# A helical minibinder against Pectinatus PTS subunit IIA

A phenylalanine sits on a helix at the binding site of PTS sugar transporter subunit IIA from Pectinatus, among nonpolar, acidic and basic side chains. A 63-residue minibinder was modelled against this site, and each mutant was built on and compared with the best design so far, called the template. All structures and binding outcomes here came from computation, and none was measured.

Target sequence, possibly one domain of the protein: MIYKKNFTSSVNIFMGLKSVDKVTAITQAGRYLVDGGFVKFDYIDSMVQRENLRSTYIGKGIAISHGMPGSEVFVHKTGICILQFPEGVDYEREKAYLVIGLAINPNDNNIFFSKLSDISEDSMLLKKLFITNDKHFFYSMFGQNFREKMK

Starting binder: MPKSIREKLKKTPDNKFRILIFEYDYYSEQLKSGNGKSKKNAEKQIAKLEKLMRRYLERKLKR

The binder lay along the site mainly through helix 2, with support from the following loop and helix 3. Mutations always refer to the binder.

## R18Y, E23I, Y27M and E29L

All four positions were on helix 2. R18 grazed target I58, G59 and K60, E23 rested on target F113, Y27 brushed target I104 and N110, and E29 formed salt bridges with target R50 and R54. This mutant was predicted to bind far more loosely than the template. It could not be placed reliably, so its contacts were unknown. Leucine cannot pair with arginine, which made E29L a plausible but unproven cause.

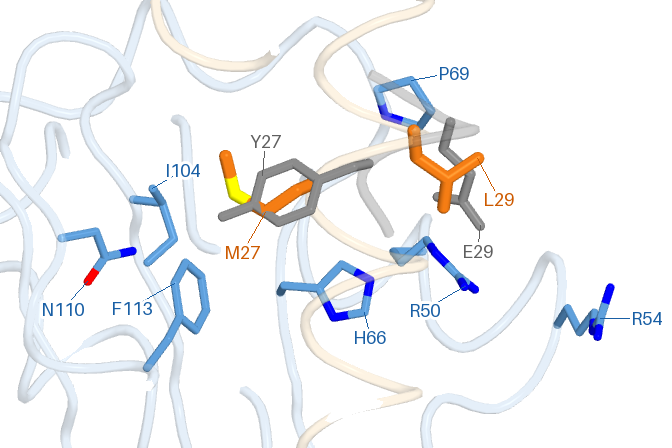
E29L and Y27M near target R50, R54, I104 and F113, with old side chains gray, new ones orange and target residues blue. Dashes in these pictures mark polar contacts in a single prediction; some don't hold up in repeat predictions, and the text doesn't count them.

## R18I and Q30E

On helix 2, R18 lay at the edge of target I58, G59 and K60, and Q30 hydrogen-bonded to target E72. The modelled mutant associated less readily than the template. Its pose changed, putting I18 against target I104, N110 and F113 and leaving E30 without a lasting partner. Trading an amide for a carboxylate beside E72 may have turned attraction into repulsion.

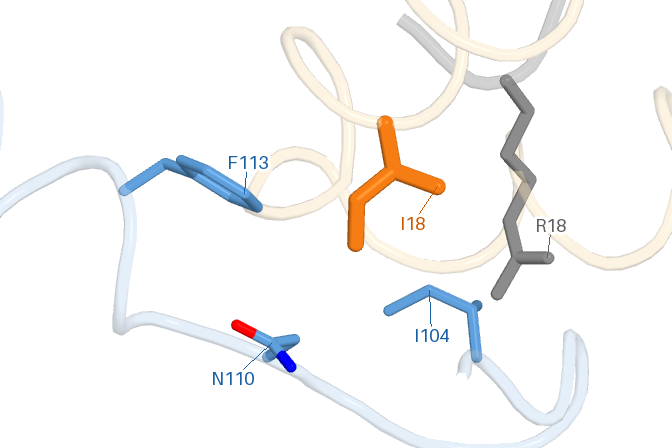
R18I with target I104, N110 and F113, the old binder overlaid on the new pose.

## I19M and E29I

Binder I19 sat against target I58, L116 and S117, while E29, further along helix 2, paired with target R50 and R54. The prediction was a much worse binder, with no dependable pose. The salt bridges were again impossible, and the longer methionine may also have fitted poorly.

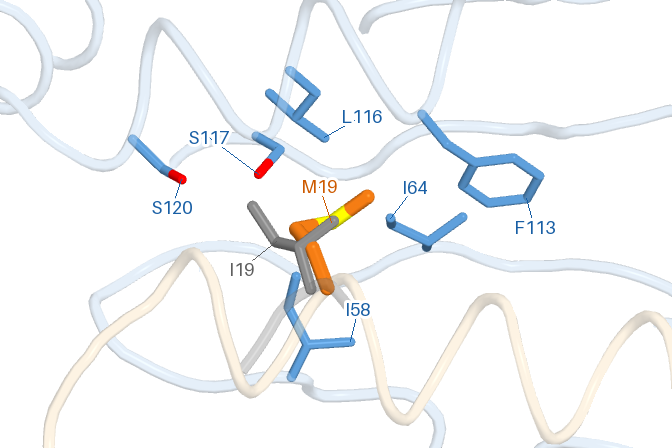
I19M with target I58, L116 and S117.

## F22E and E29M

Binder F22, midway along helix 2, nestled among target T56, I58, I64, H66 and F113, and E29 held the arginine pair. After these mutations, the computed affinity fell far below the template's, and no pose was trustworthy. A charge in the largely nonpolar pocket and a nonpolar side chain beside the arginines probably both mismatched the site.

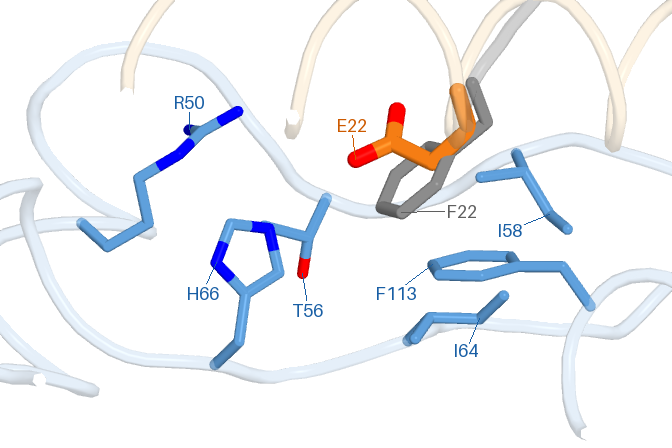
F22E with target T56, I58, I64, H66 and F113.

## F22W and S38L

F22 occupied the pocket beside target F113, and S38 on helix 3 lay against target E72. This mutant was expected to bind far less tightly than the template, and its position remained uncertain. Both replacements were larger, so crowding at either spot was a possible reason.

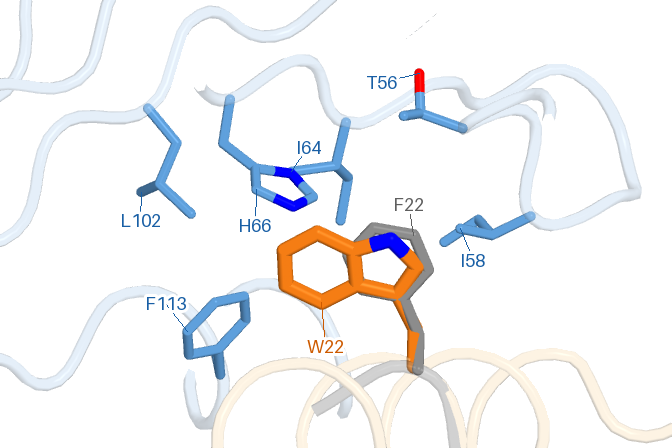
F22W with target I58, I64, H66 and F113.

## F22L, E23N, E29L and S33I

Binder F22 and E23 both touched target F113, E29 bridged to target R50 and R54, and S33, in the loop after helix 2, met target P69. Carrying these mutations, the modelled complex appeared far less stable than the template's and had no well-defined arrangement. Leucine may have underfilled the pocket, although losing E29 could also have explained the result.

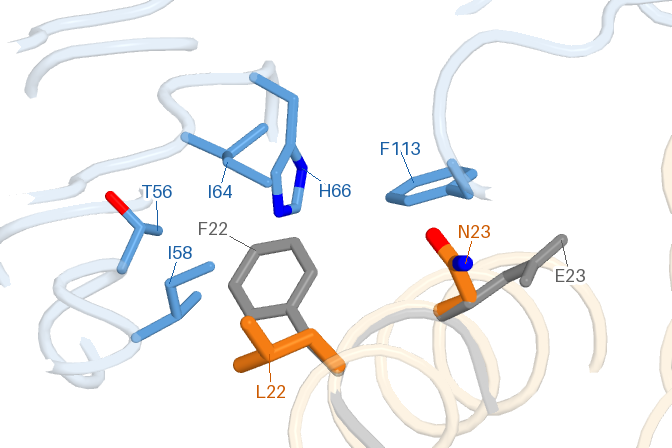
F22L and E23N with target I58, I64, H66 and F113, the mutant overlaid on the template's pose.

## K16R, L20Y, G34P and N41D

On helix 2, K16 formed salt bridges with target D118 and E121, and L20 had no regular partner. G34 in the loop skimmed target P69, G70 and E72, and N41 on helix 3 leaned on target P106. This mutant was predicted to bind more tightly and became the template.

R16 kept the salt bridges and added packing against target S117, which Y20 also grazed. P34 settled on target G70, and D41 stayed on P106. Binder Y26 and Y27 gained contact with target F113. Against this, I19 lost target I58, Q30 lost its hydrogen bond, and R18 came near the like charge of target K60. Arginine's broad charged tip and a loop stiffened by proline may have helped, but no mutation was isolated.

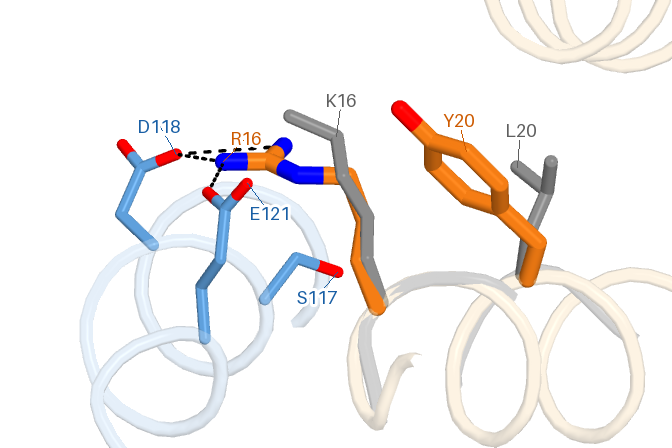
K16R and L20Y with target S117, D118 and E121.

## N15L, E23D, E29Q and D41Q

Binder N15, early in helix 2, touched target K60 and S120 and hydrogen-bonded to the S120 backbone. E23 met target F113, E29 the arginines, and D41 target P106. The mutant was computed to associate far less readily than the template, without a credible pose. Leucine had no side-chain hydrogen bond to offer, and glutamine kept the shape of E29 without its charge, so either could have contributed.

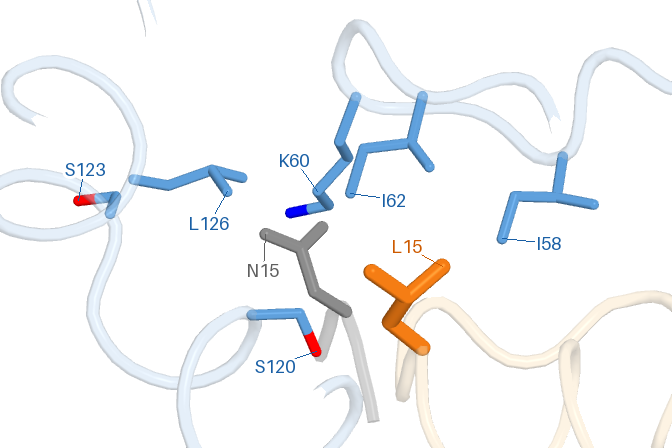
N15L with target K60, S120 and S123.

## E29V and N35V

E29 paired with target R50 and R54, while N35 in the loop only brushed target E72. The model gave a much worse binder that it could not position reliably. Since N35 contributed little contact, the missing salt bridges were the likelier cause.

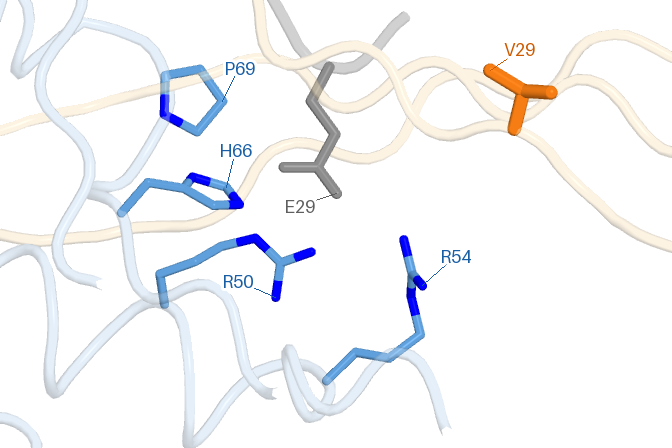
E29V with target R50 and R54, the mutant overlaid on the template's pose.

## K37F and D41R

On helix 3, K37 lightly touched target P106 and N107, and D41 rested on P106. After these mutations, predicted affinity dropped below the template's. F37 nevertheless packed against P106 and N107, and R41 hydrogen-bonded to target N109 and the P106 backbone. The added contacts did not explain the loss.

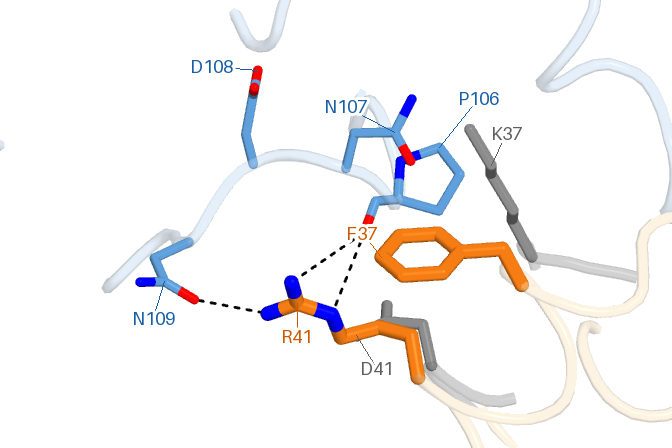
D41R and K37F with target P106, N107 and N109.

## N15D, I19V, S38A and D41S

On helix 2, N15 hydrogen-bonded to the target S120 backbone, and I19 lay on target L116 and S117. On helix 3, S38 touched target E72 and D41 touched target P106. This mutant was expected to bind far less tightly than the template, and no convincing pose emerged. Aspartate lacks asparagine's hydrogen-bond donor and would have added negative charge near target E121, one possible cause.

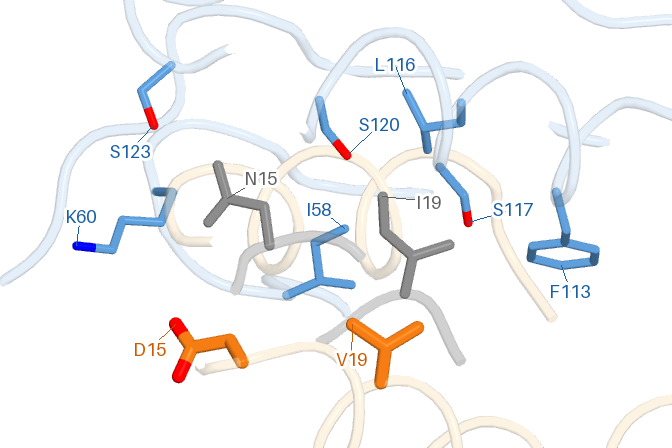
N15D and I19V with target K60, L116, S117 and S120, the mutant overlaid on the template's pose.

## I19V and S38A

Here only I19, against target L116 and S117, and S38, against target E72, were changed. With this pair, the modelled complex appeared more stable, and the mutant became the template. V19 kept its partners, A38 touched target P106 as well as E72, and binder N15 gained a hydrogen bond to target S123. Slightly smaller side chains may have let the helices seat better. The result also pointed to N15D, D41S or both as the previous mutant's problem.

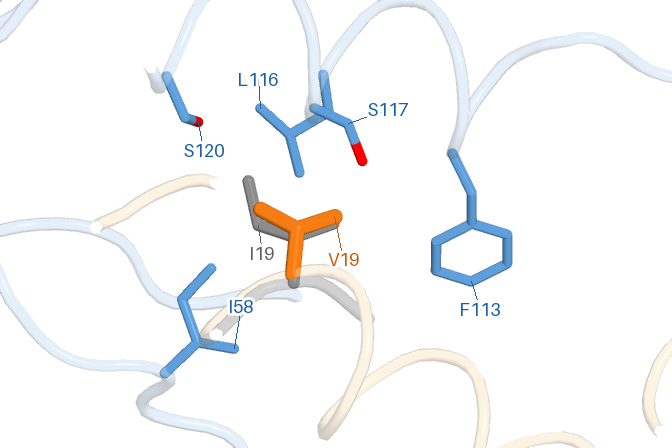
I19V with target L116, S117 and S120.

## N15E, R16N, D25Y and K32Y

Along helix 2, N15 hydrogen-bonded to target S120 and S123, R16 paired with target D118 and E121, D25 paired with target R54, and K32 had no stable contact. The mutant was predicted to bind far more loosely than the template. E15 and both tyrosines found no lasting partners, while N16 hydrogen-bonded to target K60 and touched E121. Binder F22 also lost target T56. Removing charge pairs on both sides of the pocket probably outweighed the new hydrogen bond.

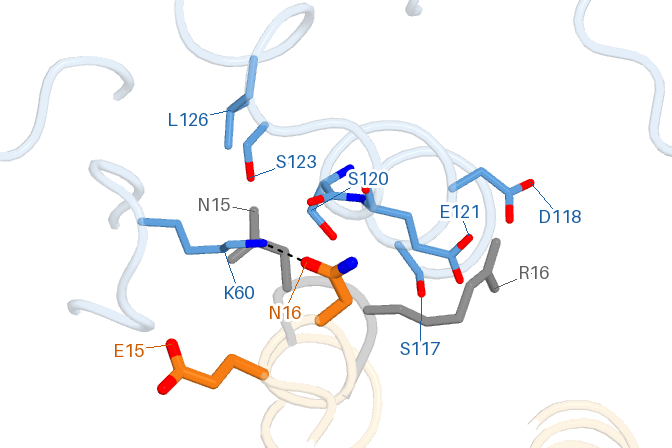
R16N and N15E with target K60, D118, S120 and E121.

## N35S and M53I

N35 in the loop pressed against target E72, and M53 on helix 3 had no steady contact with the target. The modelled mutant associated more readily and became the template. S35 only grazed E72, and I53 stayed clear. Binder R18 gained packing on target I58, and D14 met target E121 despite their like charges, while N15 lost its side-chain hydrogen bonds. These mixed shifts offered no clear explanation.

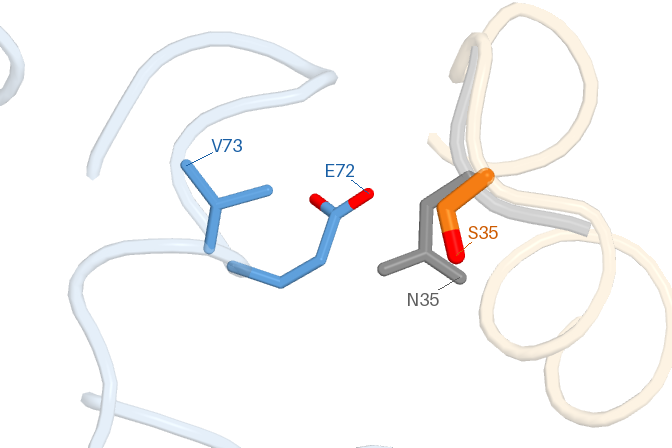
N35S with target E72 and V73.

## K32L and K48R

Neither K32 on helix 2 nor K48 on helix 3 touched the target consistently. The prediction was a worse binder than the template. L32 skimmed target P69, R48 found no partner, and N15 regained its bond to the target S120 backbone. Binder R18 lost target I58, while D14 lost its packing and R59 its salt bridge with target E121. Any effect was probably indirect.

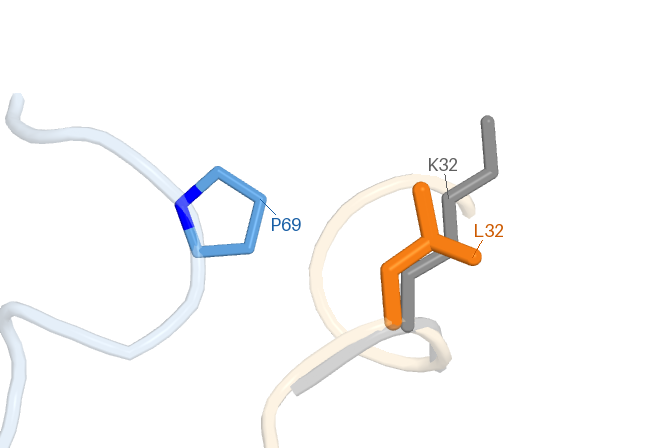
K32L with target P69.

## K32L and L52I

K32 was mutated again, now with L52 on helix 3, which also lacked a regular target contact. After these mutations, computed affinity was about level with the template, which was kept. Neither new side chain engaged the target. Binder V19 gained target F113, and R59 again lost its salt bridge. K32L and that lost bridge therefore seemed insufficient to explain the previous drop.

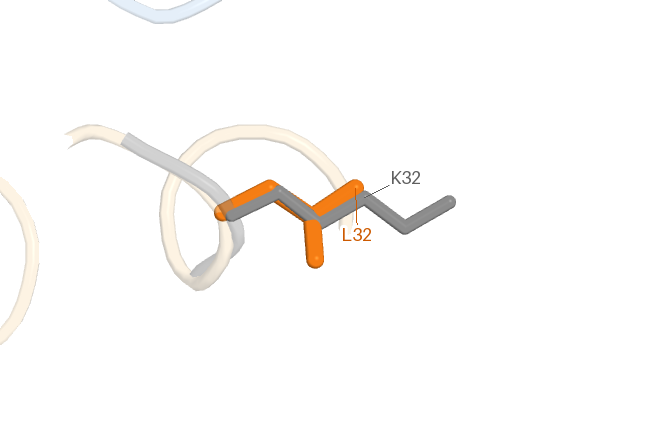
K32L, with no target residue close enough to be drawn.

## The resulting design

The best design was the N35S and M53I mutant, which also carried K16R, L20Y, G34P, N41D, I19V and S38A. It was predicted to bind far better than the starting binder, with a confidently modelled interface.

Final binder: MPKSIREKLKKTPDNRFRVYIFEYDYYSEQLKSPSGKAKKDAEKQIAKLEKLIRRYLERKLKR

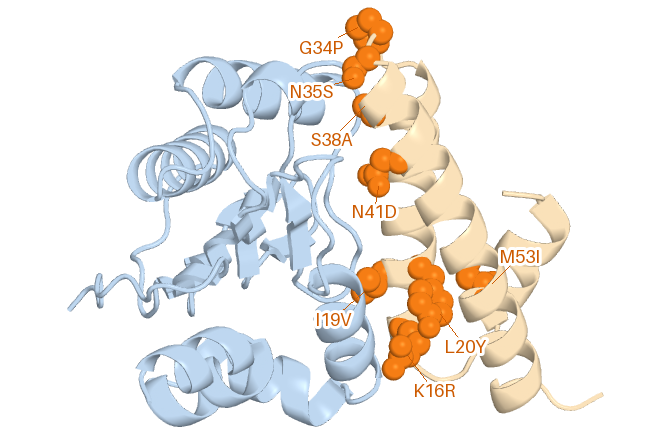
The final complex, with the target pale blue, the binder pale orange and side chains that differ from the start as orange spheres.

## What this target wants from a binder

The predictions favored a helix with a nonpolar center and complementary charges on either side. Binder F22 filled the pocket of target I58, I64, H66 and F113, flanked by V19 on target L116 and S117, Y26 on H66 and I104, and Y27 on F113. Position 29 suited glutamate, facing target R50 and R54, and position 16 suited arginine, facing target D118 and E121. Asparagine at 15 and glutamine at 30 provided neutral polar contacts with target S120 and E72. Beyond helix 2, the favored designs had compact residues: P34 on target G70, A38 on E72 and D41 on P106.

Every mutant that replaced N15, F22 or E29 was predicted to be far worse, although each carried other mutations too. The models thus argued against neutralizing position 29, resizing or charging position 22, putting an acid at 15 or 30, and adding bulk to the contact face of helix 3.